The target was the HTH gntR-type domain of PdxR, the HTH-type pyridoxine biosynthesis transcriptional regulator of Corynebacterium glutamicum.

Target sequence: TSIPTQLTEQIRRLVARGILTPGDPLPSSRSLSTQLGVSRGSVVTAYDQLAGEGYLSTARGSGTTINPD

Starting nanobody, numbered sequentially along the chain: DVQLVESGGGSVQAGGSLRLSCAASGKTFSINAMGWFRQAPGKEREGVAAGITSSGNTYYADSVKGRFTVSLDNAENTVYLQMNSLKPEDTALYYCAAFEHVLPNLFTAKSVDYWGQGTQVTVSS

Predicted complex (target, then binder):
């Protein structure tokens, strides 16, 4: 299983469990890739997938946050 | 299902060292990070250290940085905590924890997927 797929699934689970709630910030893709020791591209791919699924939004100046519902 | 079994606790004088071990068994393929929490009498359980199984990256509470080292043996599904320069305030029940995620800012008690039963560490002055 690819790293972007694993990360996407893990974040989905945290939202479903209520650990990540609407408005909660996620680390930037650069910061998270450094913390995890993975390519930034892998994190961007996961964040893009989650954004496409409606889980998160990225706004200039506001970073990446968990969407309502 | 996953079971976690800690060992290595005990009593030691201040300045001493202990090494804790925690072995995971069961459906361990779902474990993405392992770590340690501790709870002193009358206090809330707090995170101590954690490591990500895939990268080996580690994270520590400020109070233990430079004194404790977490390490993982992926082949044995085992996490260790080497505790050096122990202080009386390190006295606590130490719990092994396993996470089904890798987000370091969420290595908190609320996101733990599996807990061990705990092993006592007592540091006398």
């Amino acid at each position: 299983t690819s790293i972007p797929t694993q990360l996407t699934e893990q974040i989905r689970r945290l939202v479903a469990r209520g650990i990540l709630t609407p408005g909660d910030p996620l680390p930037s893709s650069r910061s998270l890739s450094t913390q995890l020791g993975v390519s930034r591209g892998s994190v961007v791919t996961a964040y893009d997938q989650l954004a496409g699924e409606g889980y998160l939004s990225t706004a200039r100046g506001s970073g990446t946050t968990i969407n309502p519902d | 299902d996953v079971q976690l079994v800690e060992s290595g606790g005990g009593s030691v004088q201040a300045g001493g060292s202990l090494r804790l071990s925690c072995a995971a068994s069961g459906k361990t393929f779902s474990i993405n990070a392992m770590g340690w929490f501790r709870q002193a009498p009358g206090k809330e359980r707090e995170g101590v250290a954690a490591g990500i199984t895939s990268s080996g990256n580690t994270y520590y509470a400020d109070s233990v940085k430079g004194r404790f080292t977490v390490s993982l043996d992926n082949a044995e599904n085992t996490v260790y905590l080497q505790m050096n320069s122990l202080k009386p305030e390190d006295t606590a029940l130490y719990y092994c924890a396993a996470f089904e995620h890798v987000l370091p800012n969420l290595f908190t008690a609320k996101s733990v997927d599996y807990w061990g039963q705990g092993t006592q560490v007592t540091v006398s002055s």

All structures and binding outcomes here are in silico predictions, not measurements.

Round 1 swapped valine 102 to asparagine in the binder's CDR3. Next to the parent (the best design so far), the variant was predicted to bind worse. Val102 had rested against target Leu36 while its backbone hydrogen-bonded to target Gln10. The variant could not be placed reliably, so a polar amide's poor fit against leucine was only a possible cause. Valine stayed.

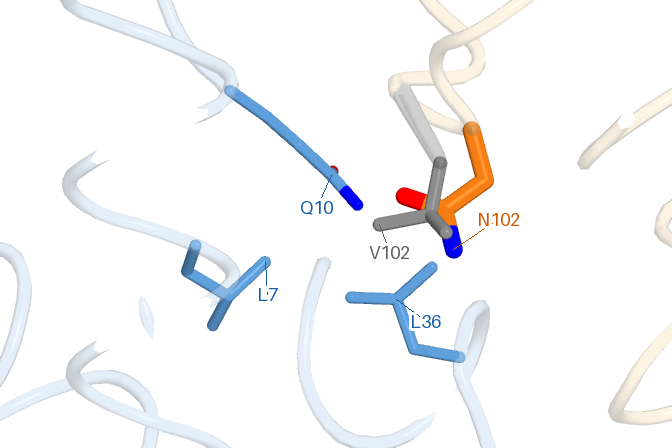
Valine 102 to asparagine near target Leu7, Gln10 and Leu36, with the old side chain gray, the new one orange and target residues blue. In every panel, a dashed line is a polar contact in that particular model; the discussion ignores those that don't recur across predictions.

Round 2 paired asparagine 32 to glycine in CDR1 with asparagine 105 to glutamine in CDR3. The predicted outcome was a gain of affinity. Gly32 gave up a hydrogen bond to target Gln10, and Gln105, like the asparagine, only grazed target Pro25 and Pro27. Binder Ser54 gained a hydrogen bond to the target's Leu36 backbone, while binder Tyr59, His101 and Val102 lost contacts. These shifts neither explained the gain nor singled out a swap. Both entered the parent.

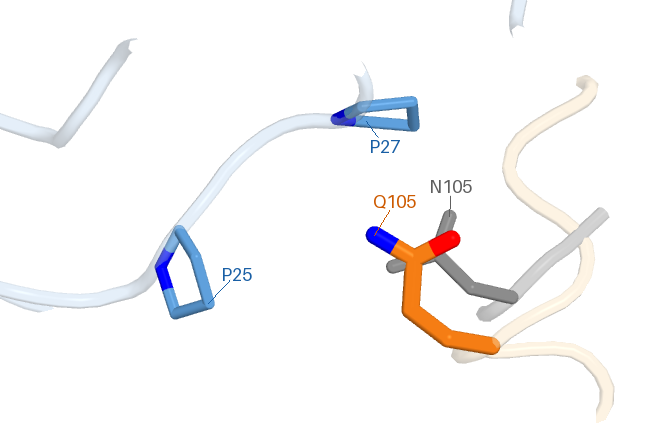
Asparagine 105 to glutamine beside target Pro25 and Pro27.

In round 3, the sequence containing leucine 103 to phenylalanine, in CDR3, was predicted to bind about as tightly as the parent. Leu103 lay against target Pro27 and Leu32, and the ring also reached target Ile11 and Leu14. This hydrophobic patch apparently accepted either side chain without rewarding the extra bulk. Leucine was retained.

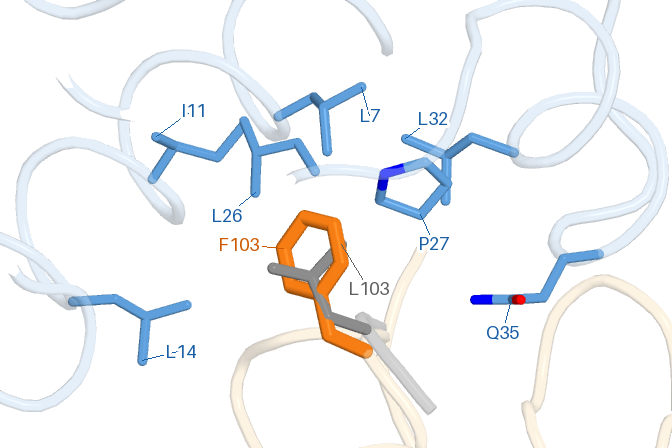
Leucine 103 to phenylalanine among target Ile11, Leu14, Pro27 and Leu32.

Round 4 changed leucine 106 to tyrosine in CDR3, and the variant was predicted to bind better than the parent. Tyrosine kept the leucine's packing against target Ile19 and Leu20 and added a hydrogen bond to target Asp24. Binder Leu103 also reached target Leu20. A ring tipped with a hydroxyl probably suited this loop, where nonpolar residues sit near a carboxylate. The swap was carried forward.

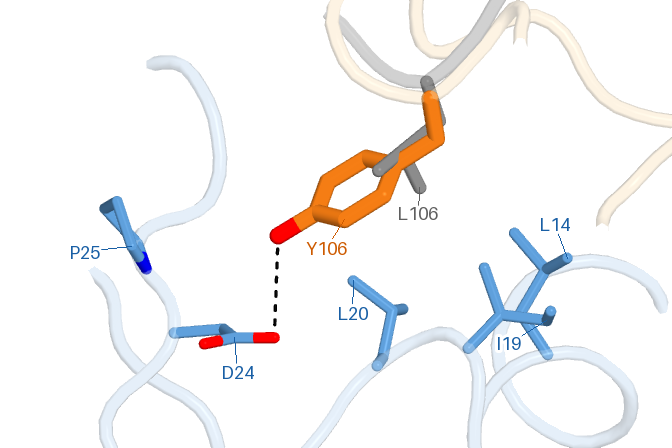
Leucine 106 to tyrosine with target Ile19, Leu20 and Asp24.

Round 5 combined tyrosine 106 to leucine with phenylalanine 107 to tryptophan, both in CDR3. The prediction was a large loss of affinity. Leu106 still met target Ile19 and Leu20 but could not hydrogen-bond to Asp24, and neither ring at 107 held a steady contact. Binder Ser30 and Ile31 also lost contacts around target Gln6 and Leu7. Undoing round 4 probably accounted for some of the drop, with the tryptophan's share unknown. Both swaps were discarded.

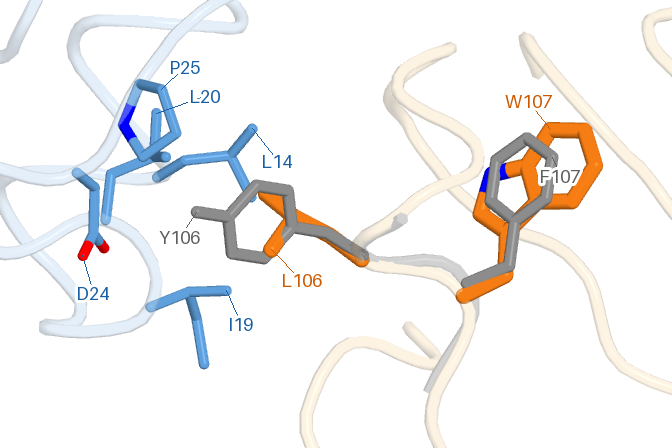
Tyrosine 106 to leucine and phenylalanine 107 to tryptophan, with target Ile19, Leu20 and Asp24.

In round 6, the sequence with glutamine 105 to phenylalanine was predicted to bind far more loosely. Gln105 had only brushed target Pro25, and the variant yielded no trustworthy structure to inspect. A rigid ring may have crowded this edge or disturbed CDR3 in a way the two amides had not. Glutamine remained.

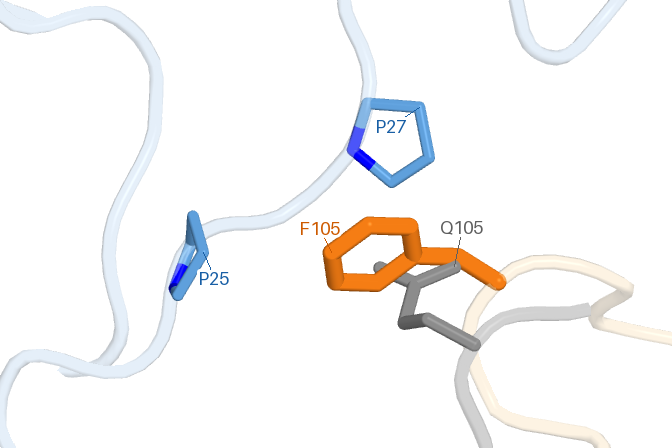
Glutamine 105 to phenylalanine near target Pro25 and Pro27.

Round 7 swapped isoleucine 31 to leucine in CDR1. Against the parent, predicted binding was better. Both isomers packed against Ile3, Gln6 and Leu7 on the target's first helix and made backbone hydrogen bonds to its Gln6 and Gln10. Leucine actually lost the packing against Gln10, so the contacts did not explain the gain, though branching farther from the backbone may have eased the fit. Leu31 joined the parent.

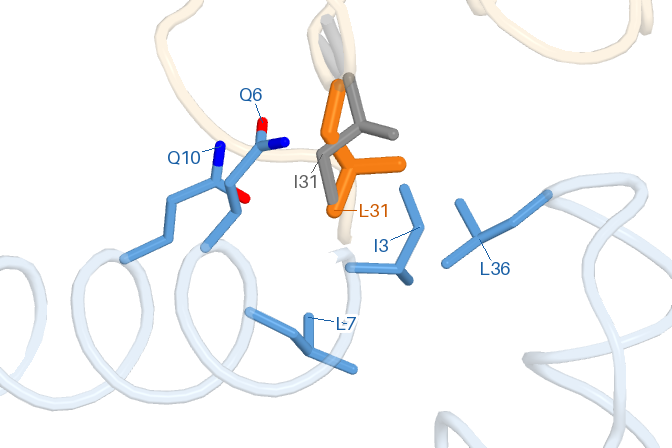
Isoleucine 31 to leucine against target Ile3, Gln6, Leu7 and Gln10.

Round 8 made two CDR2 swaps, serine 54 to aspartate and asparagine 57 to glutamine. Predicted affinity was essentially unchanged. Asp54 lost serine's hydrogen bond to the target's Leu36 backbone, and Gln57 lost asparagine's bonds to the target's Thr34 and Gln35 backbone. New hydrogen bonds, from binder Tyr59 to target Gln35 and binder Tyr106 to the target's Pro25 backbone, may have compensated. The parent stood.

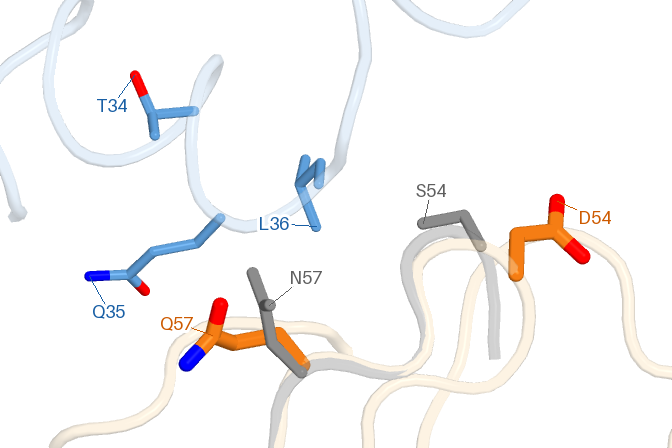
Asparagine 57 to glutamine and serine 54 to aspartate, with target Thr34, Gln35 and Leu36.

In round 9, the sequence carrying serine 54 to threonine was expected to bind with much the same tightness. Threonine also has a hydroxyl, and it preserved the hydrogen bond to the target's Leu36 backbone. Its extra methyl group seemed to be neither an obstacle nor a help, and serine was kept.

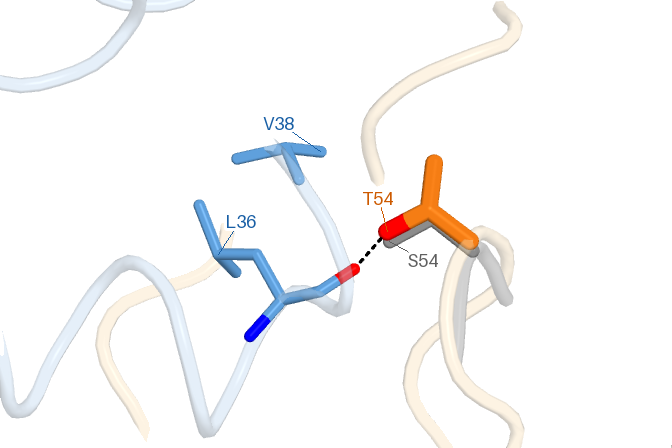
Serine 54 to threonine beside target Leu36 and Val38.

Round 10 tried serine 54 to phenylalanine. Compared with the parent, the variant was predicted to bind far worse. The ring leaned on target Val38 in place of the hydrogen bond to Leu36, and binder Leu103 lost touch with target Leu20. The aspartate variant had shed both contacts without a net cost, so bulk at the end of this target helix was the likelier problem. The swap was dropped.

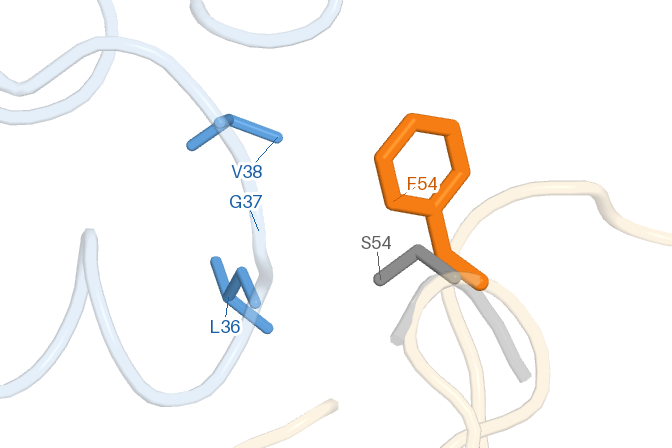
Serine 54 to phenylalanine near target Leu36, Gly37 and Val38.

Round 11 paired serine 30 to threonine with leucine 31 to asparagine in CDR1. The model predicted a loss of affinity. Thr30 did not keep serine's hydrogen bond to target Gln6. Asn31 made its own side-chain bond to Gln6 but no longer covered target Ile3 and Leu7. Trading nonpolar packing for a polar contact plausibly hurt, although the two swaps were not separated. Neither was kept.

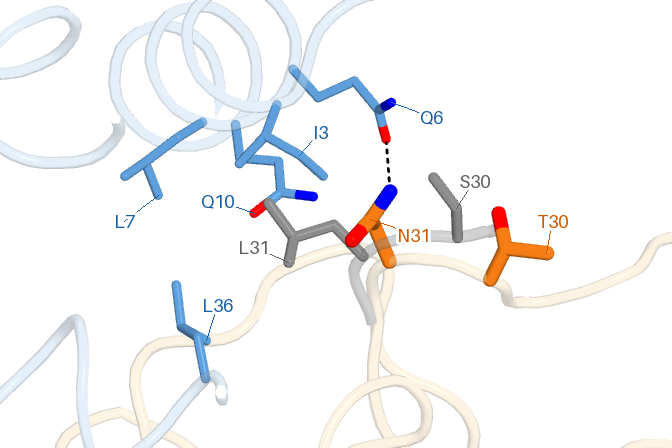
Leucine 31 to asparagine and serine 30 to threonine, with target Ile3, Gln6 and Leu7.

In round 12, the sequence containing leucine 31 to arginine and, in CDR3, aspartate 113 to serine was predicted to bind far more loosely. Arg31 still lay against target Ile3 and Gln6 but lost Leu7 and the backbone bond to Gln6. Asp113 had formed salt bridges with target Arg13 and Arg17, whereas neutral Ser113 merely skimmed Arg17. Both swaps also made the binder more positive opposite an arginine-bearing helix, so either could have contributed. The parent was unchanged.

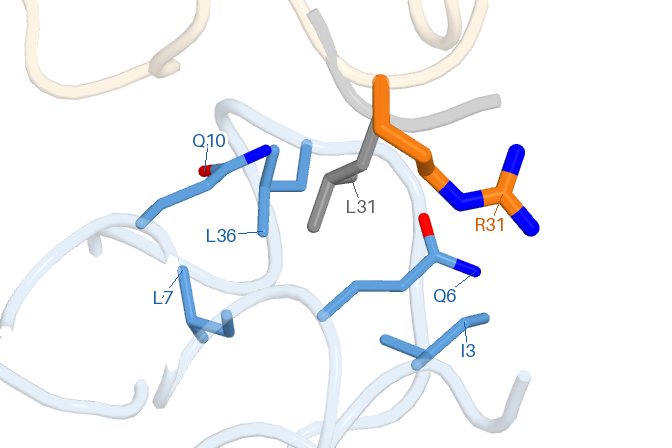
Leucine 31 to arginine with target Ile3, Gln6, Leu7 and Gln10.

Round 13 swapped aspartate 113 to methionine alone. Next to the parent, the variant was modelled as binding worse. Both salt bridges disappeared, leaving only a glancing contact with target Arg13. Binder Glu100 gained packing against target Leu14 and Arg17, but binder Leu103 lost target Leu14, Leu20 and Pro27. Together with round 12, this suggested that the arginine pair favored a negative charge here. Aspartate stayed.

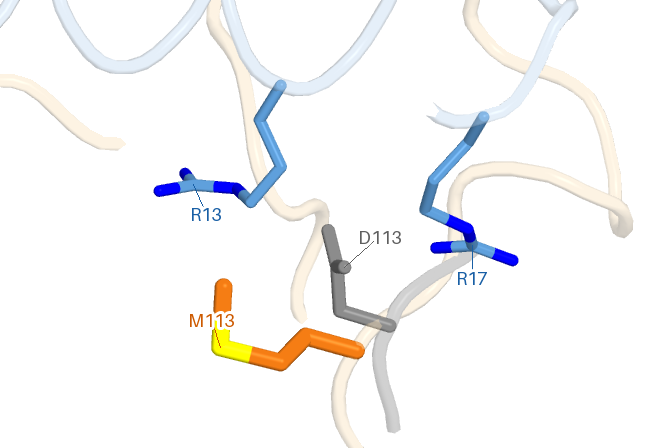
Aspartate 113 to methionine opposite target Arg13 and Arg17.

Round 14 combined histidine 101 to tyrosine and lysine 110 to methionine in CDR3. The computed outcome was a large loss of affinity. Tyr101 kept histidine's contact with target Leu14 and added Gln10, while Met110 lost the backbone hydrogen bond that Lys110 had made to target Arg17. Binder Glu100 and Val102 gained backbone bonds to target Gln10, and binder Leu31 lost one to Gln6. The backbone may have shifted, but these mixed changes did not explain so large a drop. Both swaps were set aside.

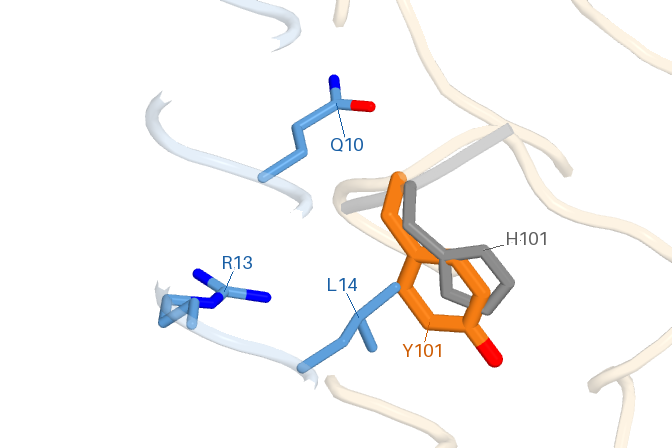
Histidine 101 to tyrosine near target Gln10, Arg13 and Leu14.

In round 15, the sequence with isoleucine 52 to arginine in CDR2 and proline 104 to phenylalanine in CDR3 was predicted to bind much more loosely. Arg52 kept isoleucine's contact with target Leu36 and added a hydrogen bond to Gln35. Phe104 hardly reached Gln35, where proline had packed, and binder Asn57 lost its bonds to the target's Thr34 and Gln35 backbone. Two larger side chains may have crowded this helix end, though neither was tested alone. The parent stood.

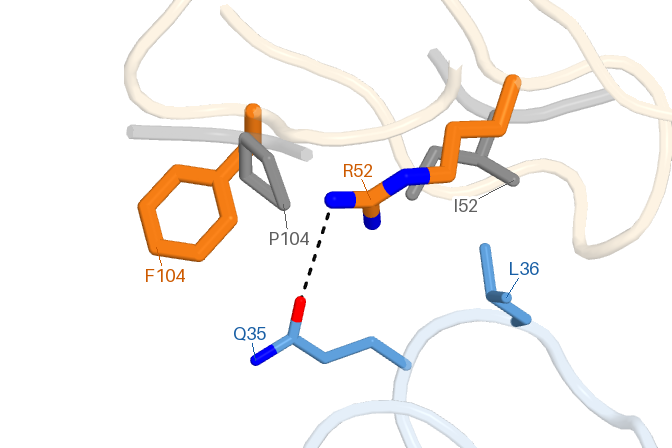
Isoleucine 52 to arginine and proline 104 to phenylalanine, around target Gln35 and Leu36.

Round 16 paired asparagine 57 to tyrosine with proline 104 to threonine. Relative to the parent, the variant was predicted to bind better. Tyr57 exchanged the bonds to the target's Thr34 and Gln35 backbone for packing against Gln35, which Thr104 only grazed. Binder Leu31 reached target Leu36, and binder Tyr106 left target Ile19 to pack against Asp24 and hydrogen-bond to the Pro25 backbone. The ring may have taken over from proline in covering Gln35, but credit belonged to the pair. Both were carried forward.

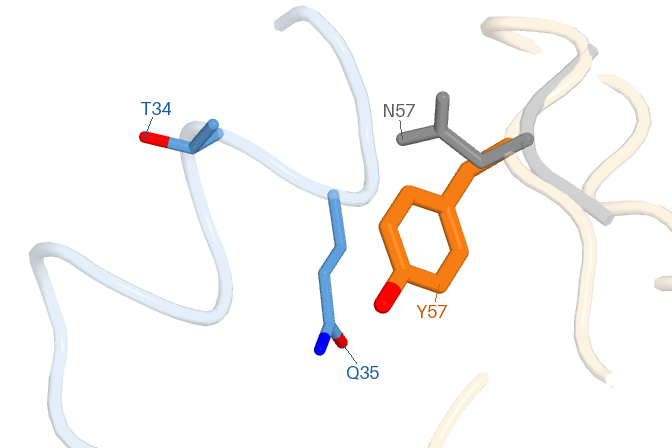
Asparagine 57 to tyrosine beside target Thr34 and Gln35.

Round 17 changed serine 111 to glutamine in CDR3. The predicted result was a large loss of affinity. Both side chains touched target Ile19, but binder Tyr106 lost its packing against target Asp24 and its bond to the Pro25 backbone, and binder Lys110 lost its backbone bond to target Arg17. The longer side chain probably pushed this stretch of CDR3 out of place. Serine was retained.

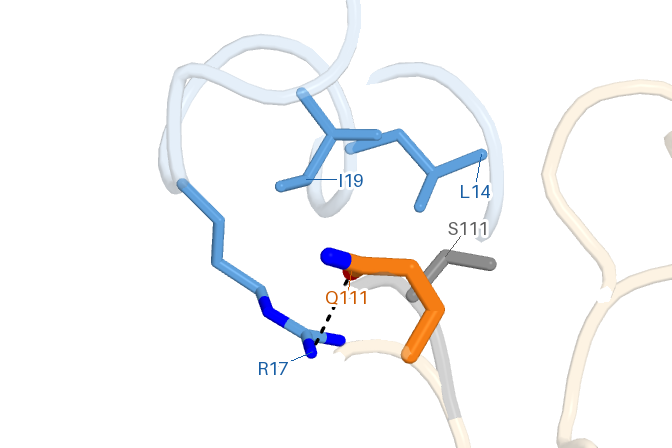
Serine 111 to glutamine with target Leu14, Arg17 and Ile19.

The best design overall came from round 16. It carried Leu31, Gly32, Tyr57, Thr104, Gln105 and Tyr106, had a confidently modelled interface, and was predicted to bind far better than the start.

Final sequence: DVQLVESGGGSVQAGGSLRLSCAASGKTFSLGAMGWFRQAPGKEREGVAAGITSSGYTYYADSVKGRFTVSLDNAENTVYLQMNSLKPEDTALYYCAAFEHVLTQYFTAKSVDYWGQGTQVTVSS

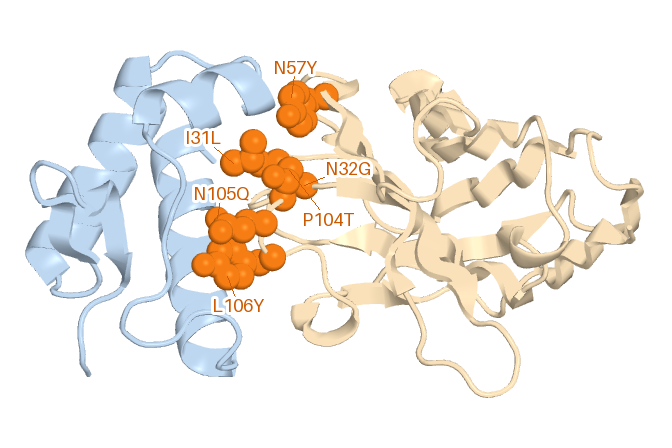
The whole final complex, with the target pale blue, the binder pale orange and side chains that differ from the start as orange spheres.

For this target, the predictions favored a nonpolar core. Binder Leu31 covered target Ile3, Leu7 and Leu36, binder Ile52 and Val102 also met Leu36, and binder His101 lay against target Gln10 and Leu14. At binder position 103, leucine or phenylalanine suited target Leu14, Pro27 and Leu32.

Around that core, they favored acidic residues facing target Arg13 and Arg17, supplied by binder Asp113 and the unvaried Glu100. Tyrosine at binder position 106 offered both packing and hydrogen bonding to the target loop from Leu20 to Pro25. Small side chains suited binder positions 54 and 111, beside target Leu36 and Ile19. Tyr57 against target Gln35 was supported only together with Thr104, and Gly32 only together with Gln105.

Single swaps argued against asparagine at binder position 102, phenylalanine at 54 or 105, glutamine at 111 and removing the charge at 113. Paired swaps cast less certain doubt on polar or charged residues at 31 and larger ones at 52, 101, 104 and 107. An added contact alone was a poor guide to predicted affinity, since it often came at the expense of others nearby.